# Reading mutations at a nanobody interface

The surface this nanobody covers is helical, with acidic, basic and nonpolar side chains close together. It belongs to a DUF5340 family protein from Anthocerotibacteraceae. All structures and binding effects here are computed, not measured.

Target: MQHMPVPAPILYETLLALLEQQTMDRATREDPKSVSQVQEVIRTLRKALALQKQMEEHWTTQGFLIDHRWS

Starting nanobody: EVQLLESGGGLVQPGGSLRLSCAASGRTISIYLMAWFRQAPGKERELVSEINRYGNTYYADSVKGRFTISRDNSKNTLYLQMNSLKPEDTAVYYCNAQRSTLGRFADYWGQGTLVTVSS

Here is the predicted structure of the unmutated complex.
């Protein structure tokens, strides 16, 4: 069985948690002009995770075993 | 757990207005990234607008200036005011709540409400 290595979802979730709960909080208070760019980074990471999930579904239909690394 | 229920969809003429509501239950929406998505027949679901816990908003280019997202934390409800509606706004609109914390990623969806813009 061929394995398909991909980033573990927790890696995306950790980056998102940091950005949403710490970076955004600091930017909102200390540098409001950067808030829209921080939000864009967050949106981009969420889209990347969603695309990875779509590809995992595809690879599963092709007979791969998804290997979430390194979690 | 958060349960989301959309309402306010319907048939409207081009140039008209509708206000969508998303009533949340289970937990307060004040700490969530709240969003509206839409999906037209035969197309991928797309982000329309979002509002984070700090009140910062985002709008897709196709709706900027016409749609306004807001929320009322006392009623635990998210809104989308849609003005100057066009036929291309026809879609099922979904309410979404997301929150990322270490060890947990929450992603809740409503069932959707249909908006049809047709003369």
């Amino acid at each position: 069985m061929q394995h398909m290595p991909v980033p573990a979802p927790i890696l995306y979730e950790t980056l998102l948690a940091l950005l949403e709960q710490q970076t955004m909080d600091r930017a909102t208070r200390e540098d409001p002009k950067s808030v829209s760019q921080v939000q864009e980074v967050i949106r981009t990471l969420r889209k990347a995770l969603a695309l990875q999930k779509q590809m995992e579904e595809h690879w599963t239909t092709q007979g791969f075993l998804i290997d979430h690394r390194w979690s | 757990e958060v349960q989301l229920l959309e309402s306010g969809g319907g048939l409207v003429q081009p140039g008209g207005s509708l206000r969508l509501s998303c009533a949340a239950s289970g937990r307060t929406i004040s700490i969530y990234l709240m969003a509206w998505f839409r999906q037209a027949p035969g197309k991928e679901r797309e982000l329309v607008s979002e509002i984070n816990r700090y009140g910062n908003t985002y709008y897709a280019d196709s709706v900027k200036g016409r749609f306004t997202i807001s929320r009322d934390n006392s009623k635990n409800t998210l809104y989308l005011q849609m003005n100057s509606l066009k036929p291309e706004d026809t879609a099922v609109y979904y309410c979404n709540a997301q929150r990322s914390t270490l060890g947990r990623f929450a992603d809740y969806w409503g069932q959707g409400t249909l908006v049809t813009v047709s003369s």

Numbering is sequential along each chain, not an antibody scheme. Each mutant is made from, and compared with, the template: the best design so far. Residues belong to the nanobody unless assigned to the target.

## 1. p.Leu33Met

Leu33, in CDR1, rests against target Arg46. How does methionine compare?

Prediction: Computed binding is essentially unchanged, and the template stays. Met33 makes the same contact, while Arg53 and Ser100 gain hydrogen bonds to target Gln21 and Glu20 without evident benefit.

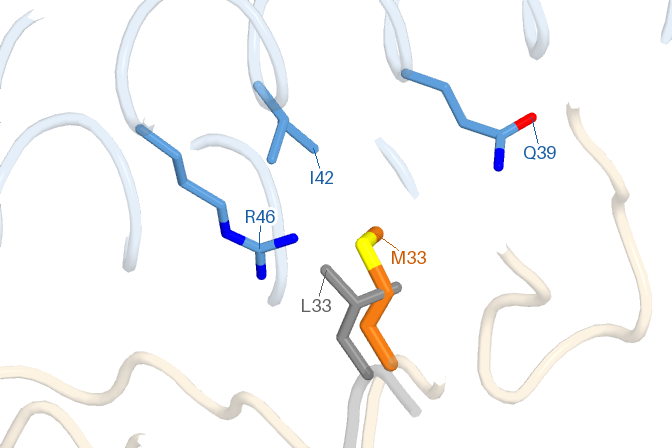
p.Leu33Met near target Gln39, Ile42 and Arg46, with the old side chain gray, the new orange and target residues blue. In every panel, a dashed line is a polar contact in that particular model; the text follows the consensus of the predictions, so the two can differ.

## 2. p.Tyr58Asp

Tyr58, in CDR2, lies against target Arg43. What happens with an acid here?

Prediction: The mutant comes out behind in the prediction, with no reliable placement on the target. An opposite charge apparently cannot replace the ring's broad contact.

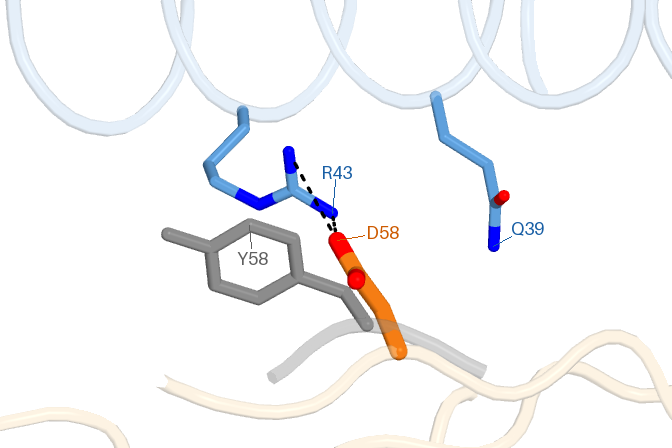
p.Tyr58Asp near target Gln39 and Arg43.

## 3. p.Ser100Pro

Ser100, in CDR3, touches target Leu16 and Ala17, and its backbone hydrogen-bonds to target Gln21. What does proline do?

Prediction: Predicted binding is reduced, and the complex becomes uncertain. Proline lacks a backbone NH and restricts loop shape, either of which could disturb this contact.

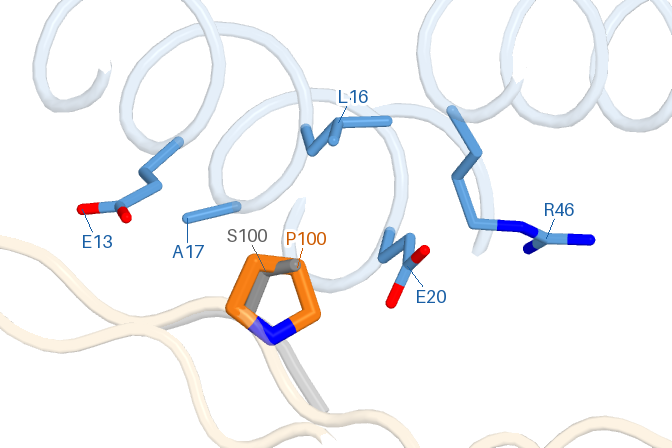
p.Ser100Pro near target Leu16, Ala17 and Glu20.

## 4. p.Leu33Asp

Leu33 contacts target Arg46. How does a negative charge fare?

Prediction: Computed binding goes up sharply, making this the template. Asp33 forms a salt bridge with target Arg46, despite lying near target Glu20. Arg53 pairs with that glutamate, though it also nears the arginine, and Tyr54 hydrogen-bonds to the glutamate's backbone. These new pairings probably outweigh the repulsions.

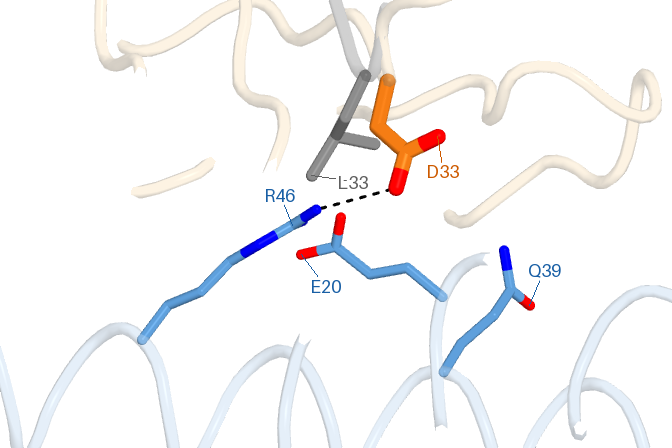
p.Leu33Asp near target Glu20, Gln39 and Arg46.

## 5. p.Asn52Arg

Asn52, in CDR2, only grazes target Met24 and Gln39. What follows from a long, positive side chain?

Prediction: Predicted binding is greatly reduced, and no dependable arrangement emerges. Arginine may be too bulky for this spot.

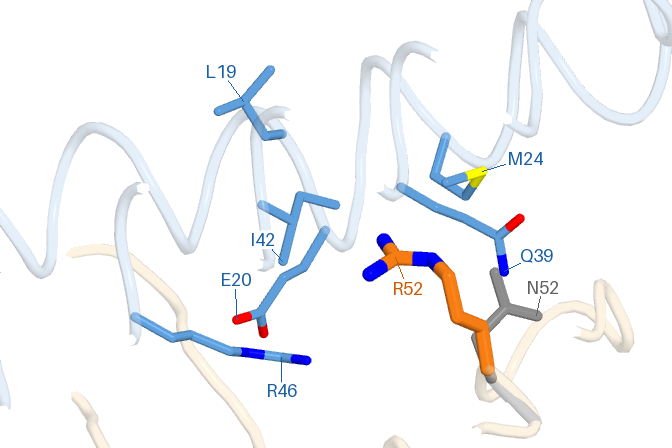
p.Asn52Arg laid onto the template's pose, near target Met24, Gln39, Ile42 and Arg46.

## 6. p.Ser100Gly

Ser100 still touches target Leu16 and Ala17, and now hydrogen-bonds to target Glu20 as well as Gln21. What if its side chain goes?

Prediction: Computed binding goes down. Gly100 keeps the backbone bonds but loses the packing and the side-chain bond, and Gly103 lets go of target Glu13. With proline also behind, serine seems to suit through both its backbone and its small polar side chain.

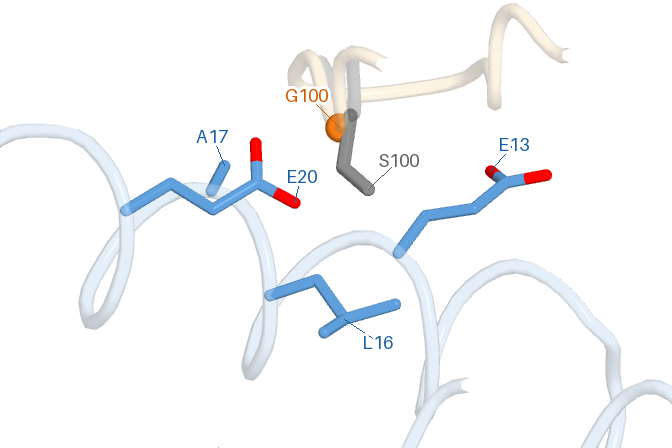
p.Ser100Gly near target Leu16, Ala17 and Glu20.

## 7. p.Asp33His

Asp33 pairs with target Arg46 and sits near target Glu20. How does histidine compare?

Prediction: This mutant falls far behind in the prediction, without a trustworthy pose. Histidine gives up the negative charge, and its ring may fit worse than leucine or methionine.

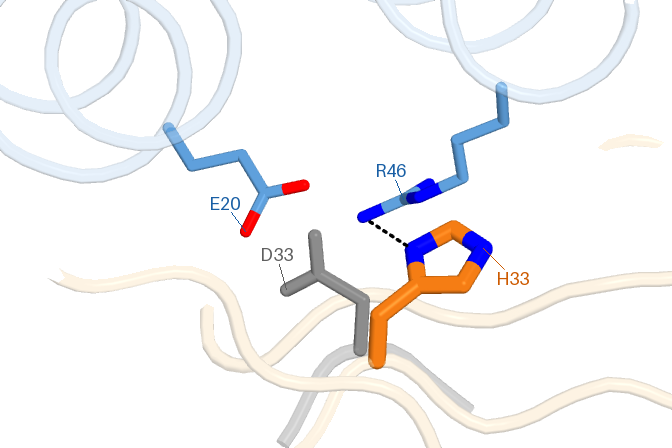
p.Asp33His near target Glu20 and Arg46.

## 8. p.Thr57Ala

Thr57, in CDR2, brushes target Gln39. What does trimming it do?

Prediction: Predicted binding is unchanged, so the template stays. Ala57 makes the same faint contact, suggesting that this side chain contributes little.

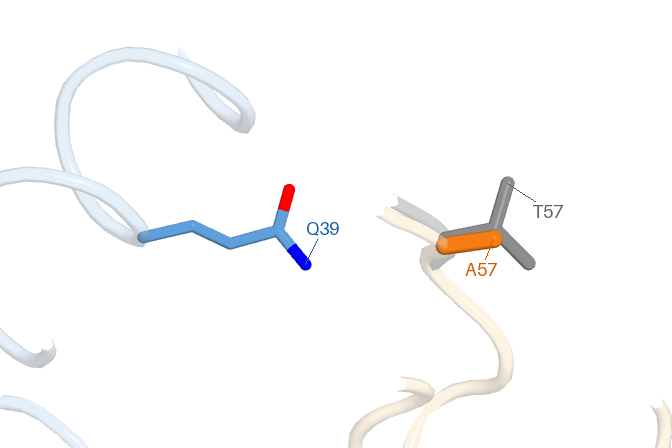
p.Thr57Ala near target Gln39.

## 9. p.Tyr58Ile

Tyr58 leans on target Arg43. How does a branched, nonpolar side chain fare?

Prediction: Computed binding drops. Ile58 touches target Gln39 instead, Glu50 shifts its salt bridge from target Arg43 to Arg46, and Leu102 leaves target Ile10. Both replacements tried suggest that the tyrosine ring helps hold target Arg43.

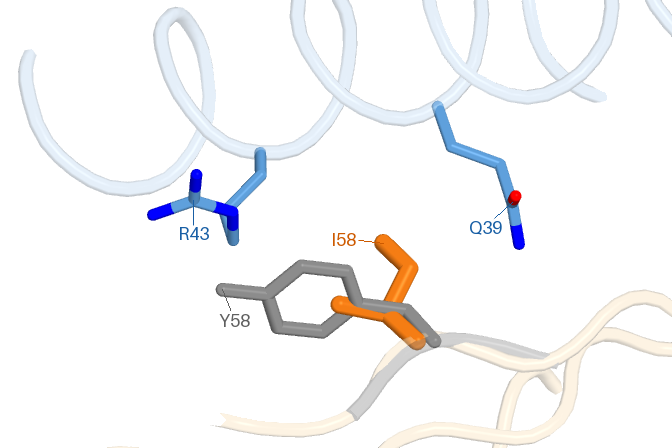
p.Tyr58Ile near target Gln39 and Arg43.

## 10. p.Thr101Pro

Thr101, in CDR3, lightly touches target Glu13, Ala17 and Gln21. What is proline's effect here?

Prediction: The mutant comes out behind in the prediction. Pro101 grazes only target Gln21, while Leu102 loses target Ile10 and Gly103 its backbone bond to target Glu13. Proline probably reshapes the loop.

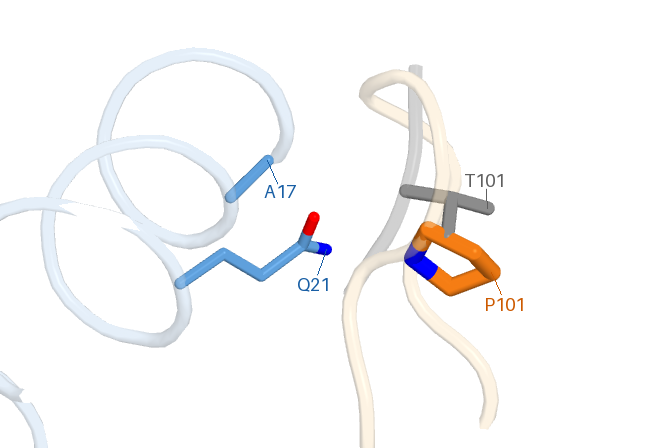
p.Thr101Pro near target Ala17 and Gln21.

## 11. p.Thr57Asp

Thr57 has only marginal contact with target Gln39. Does charge matter here?

Prediction: Computed binding holds level, and the template is kept. Asp57 remains peripheral, as alanine does. Leu102 loses target Ile10 at no apparent cost.

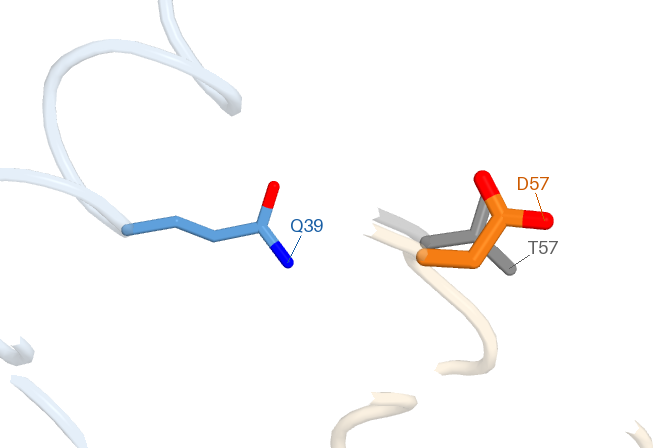
p.Thr57Asp near target Gln39.

## 12. p.Arg104Leu

Arg104, in CDR3, hydrogen-bonds through its backbone to target Glu13. What does leucine change?

Prediction: Predicted binding is about the same, leaving the template in place. Leu104 keeps the bond, which needs no particular side chain, though Leu102 again leaves target Ile10.

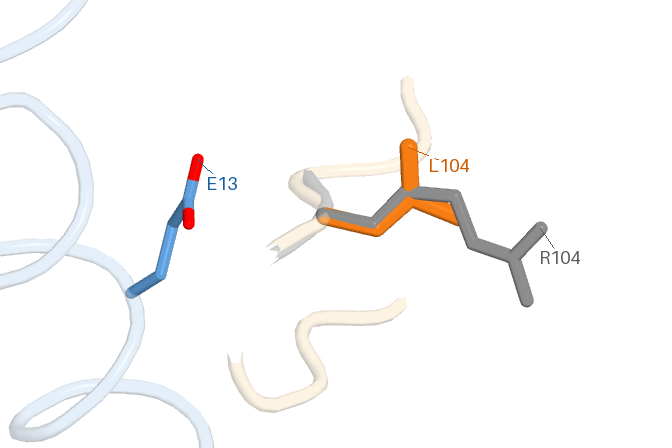
p.Arg104Leu near target Glu13.

## 13. p.Asn52Trp, p.Arg53His, p.Gln98Tyr and p.Arg99Thr

In CDR2, Asn52 grazes target Met24 and Gln39, while Arg53 pairs with target Glu20 near target Arg46. In CDR3, Gln98 touches and hydrogen-bonds to target Arg46, and Arg99 brushes target Glu20 and Gln21. How does the combination fare?

Prediction: Computed binding goes down steeply, and the pose is unreliable. Bulk at 52 or removal of the Arg53 salt bridge could contribute, but no single mutation can be blamed.

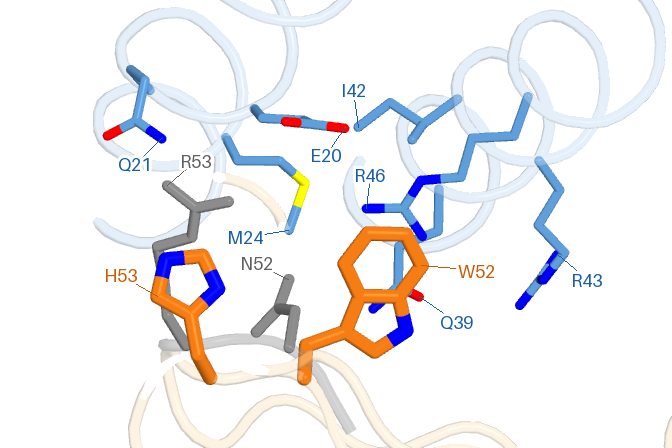
p.Asn52Trp and p.Arg53His near target Glu20, Met24, Gln39 and Arg46.

## 14. p.Gly103Asp

The backbone of Gly103, in CDR3, hydrogen-bonds to target Glu13. What does aspartate do?

Prediction: Predicted binding is roughly unchanged, and the template stays. Asp103 makes no lasting contact, Tyr54 loses its bonds to the target backbone, and Leu102 leaves target Ile10. The contacts do not explain why these losses cost so little.

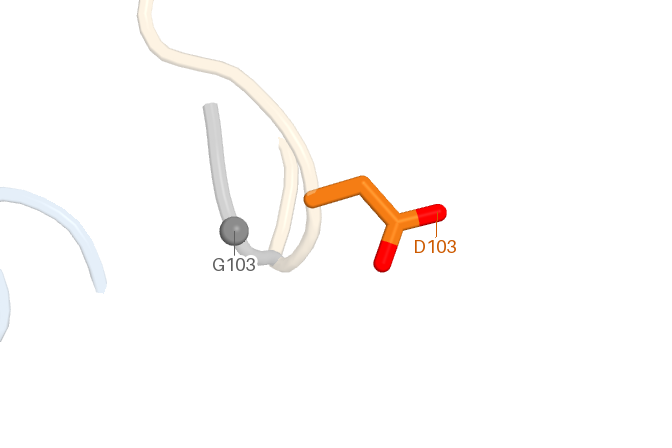
p.Gly103Asp, with the old binder laid onto the new pose and no target residue close enough to draw.

## 15. p.Tyr54His, p.Gln98Phe, p.Thr101Ser and p.Leu102Phe

Tyr54, in CDR2, covers target Met24, Asp25 and Thr28 and hydrogen-bonds to the backbone of target Glu20 and Gln21. Gln98 engages target Arg46, Thr101 skims target Glu13, Ala17 and Gln21, and Leu102 touches target Ile10 and Thr14. What do these mutations do together?

Prediction: Predicted binding is improved, and this mutant becomes the template. His54 rests on target Thr28, Phe98 on target Glu20 and Arg46, and Ser101 on target Gln21; Phe102 grazes target Thr14 and Ala17.

Target Arg46 trades its salt bridge with Asp33 for one with Asp107, gains a hydrogen bond from Asn96 and no longer lies near Arg53. Arg99 bonds to target Gln21, while Asn56 loses a bond to target Thr28. The rearrangement around the arginine may explain the gain, though no mutation is tested alone.

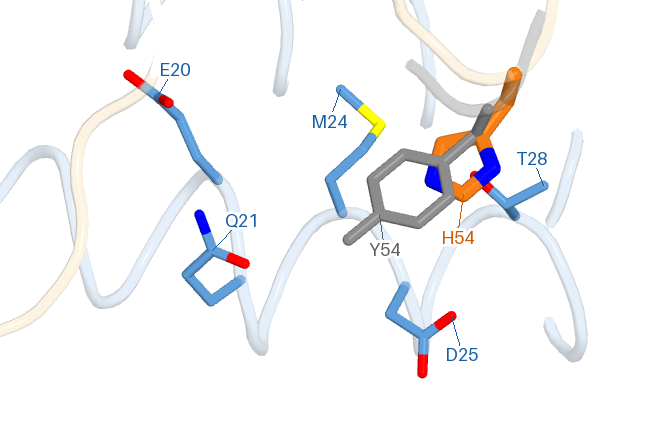
p.Tyr54His near target Met24, Asp25 and Thr28.

## 16. p.Asn56Met

Asn56, in CDR2, touches target Val35 and makes a backbone hydrogen bond with target Gln39. How does methionine compare?

Prediction: The mutant lands far behind in the prediction, with no convincing complex. A longer, nonpolar side chain may push this loop out of position.

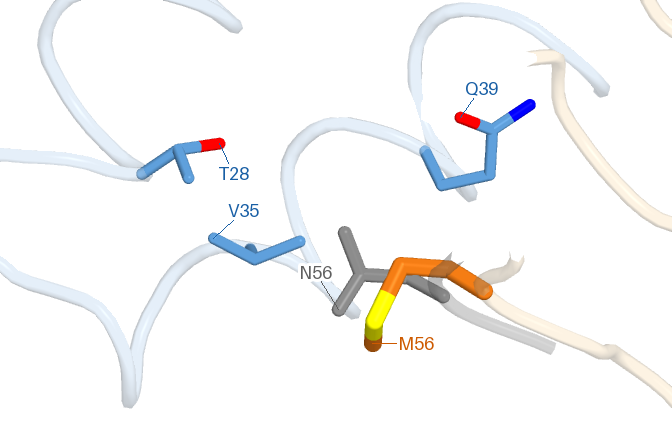
p.Asn56Met near target Thr28, Val35 and Gln39.

## 17. p.Asp33Leu

Asp33 now sits near target Glu20 without a salt bridge. What happens when leucine returns?

Prediction: Computed binding goes up, and the mutation is kept. Leu33 lightly touches target Glu20, Ile42 and Arg46. Arg53 moves its salt bridge from target Glu20 to Asp25 while bonding to the glutamate's backbone. His54 also bonds to target Asp25, and Ser100 loses its side-chain bond to target Glu20. With Asp107 serving target Arg46, the charge at 33 has probably become a liability.

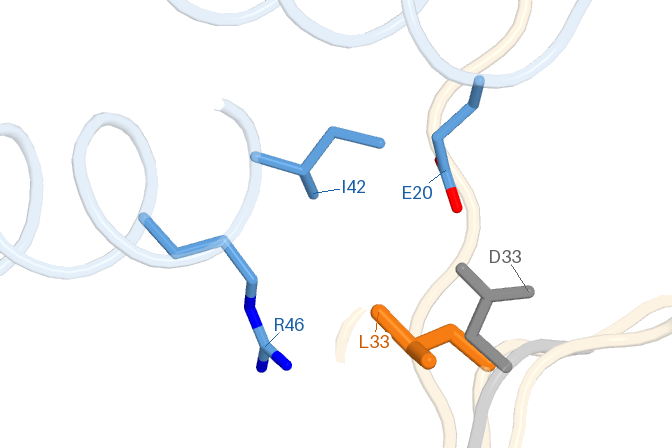
p.Asp33Leu near target Glu20, Ile42 and Arg46.

## What this target wants

This last mutant is the best overall, far ahead of the start in predicted binding and with a confidently modelled interface. It carries p.Tyr54His, p.Gln98Phe, p.Thr101Ser and p.Leu102Phe.

Final nanobody: EVQLLESGGGLVQPGGSLRLSCAASGRTISIYLMAWFRQAPGKERELVSEINRHGNTYYADSVKGRFTISRDNSKNTLYLQMNSLKPEDTAVYYCNAFRSSFGRFADYWGQGTLVTVSS

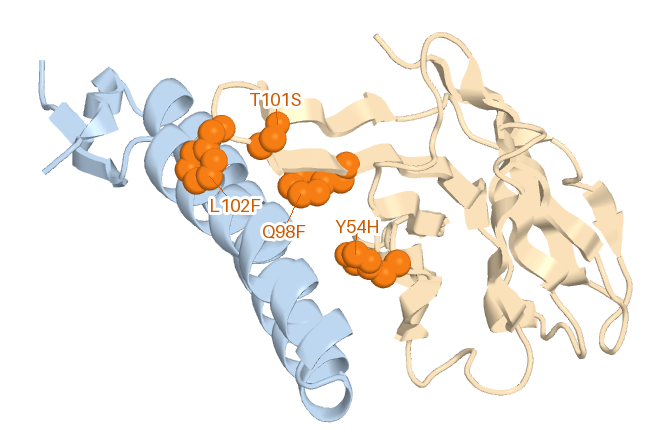
The final complex, with the target pale blue, the nanobody pale orange and side chains that differ from the start as orange spheres.

The predictions favor giving each of the target's interface arginines an acid and a ring. Target Arg43 meets Glu50 and Tyr58, supported by Leu47; target Arg46 meets Asp107 and Phe98, supported by Asn96. Position 33 depends on context: aspartate is favored while it pairs with target Arg46, leucine once Asp107 takes over.

They also favor small, polar Ser100 against target Leu16 and Ala17, and compact Asn56 beside target Val35 and Gln39. In the final model, Arg53 and His54 offer hydrogen-bond donors to target Asp25, while Phe102 covers target Ala17 and Leu18. Positions 57, 103 and 104 tolerate the changes tried.

The predictions argue against proline at 100 or 101, glycine at 100, histidine at 33, long side chains at 52 or 56, and removing the ring at 58.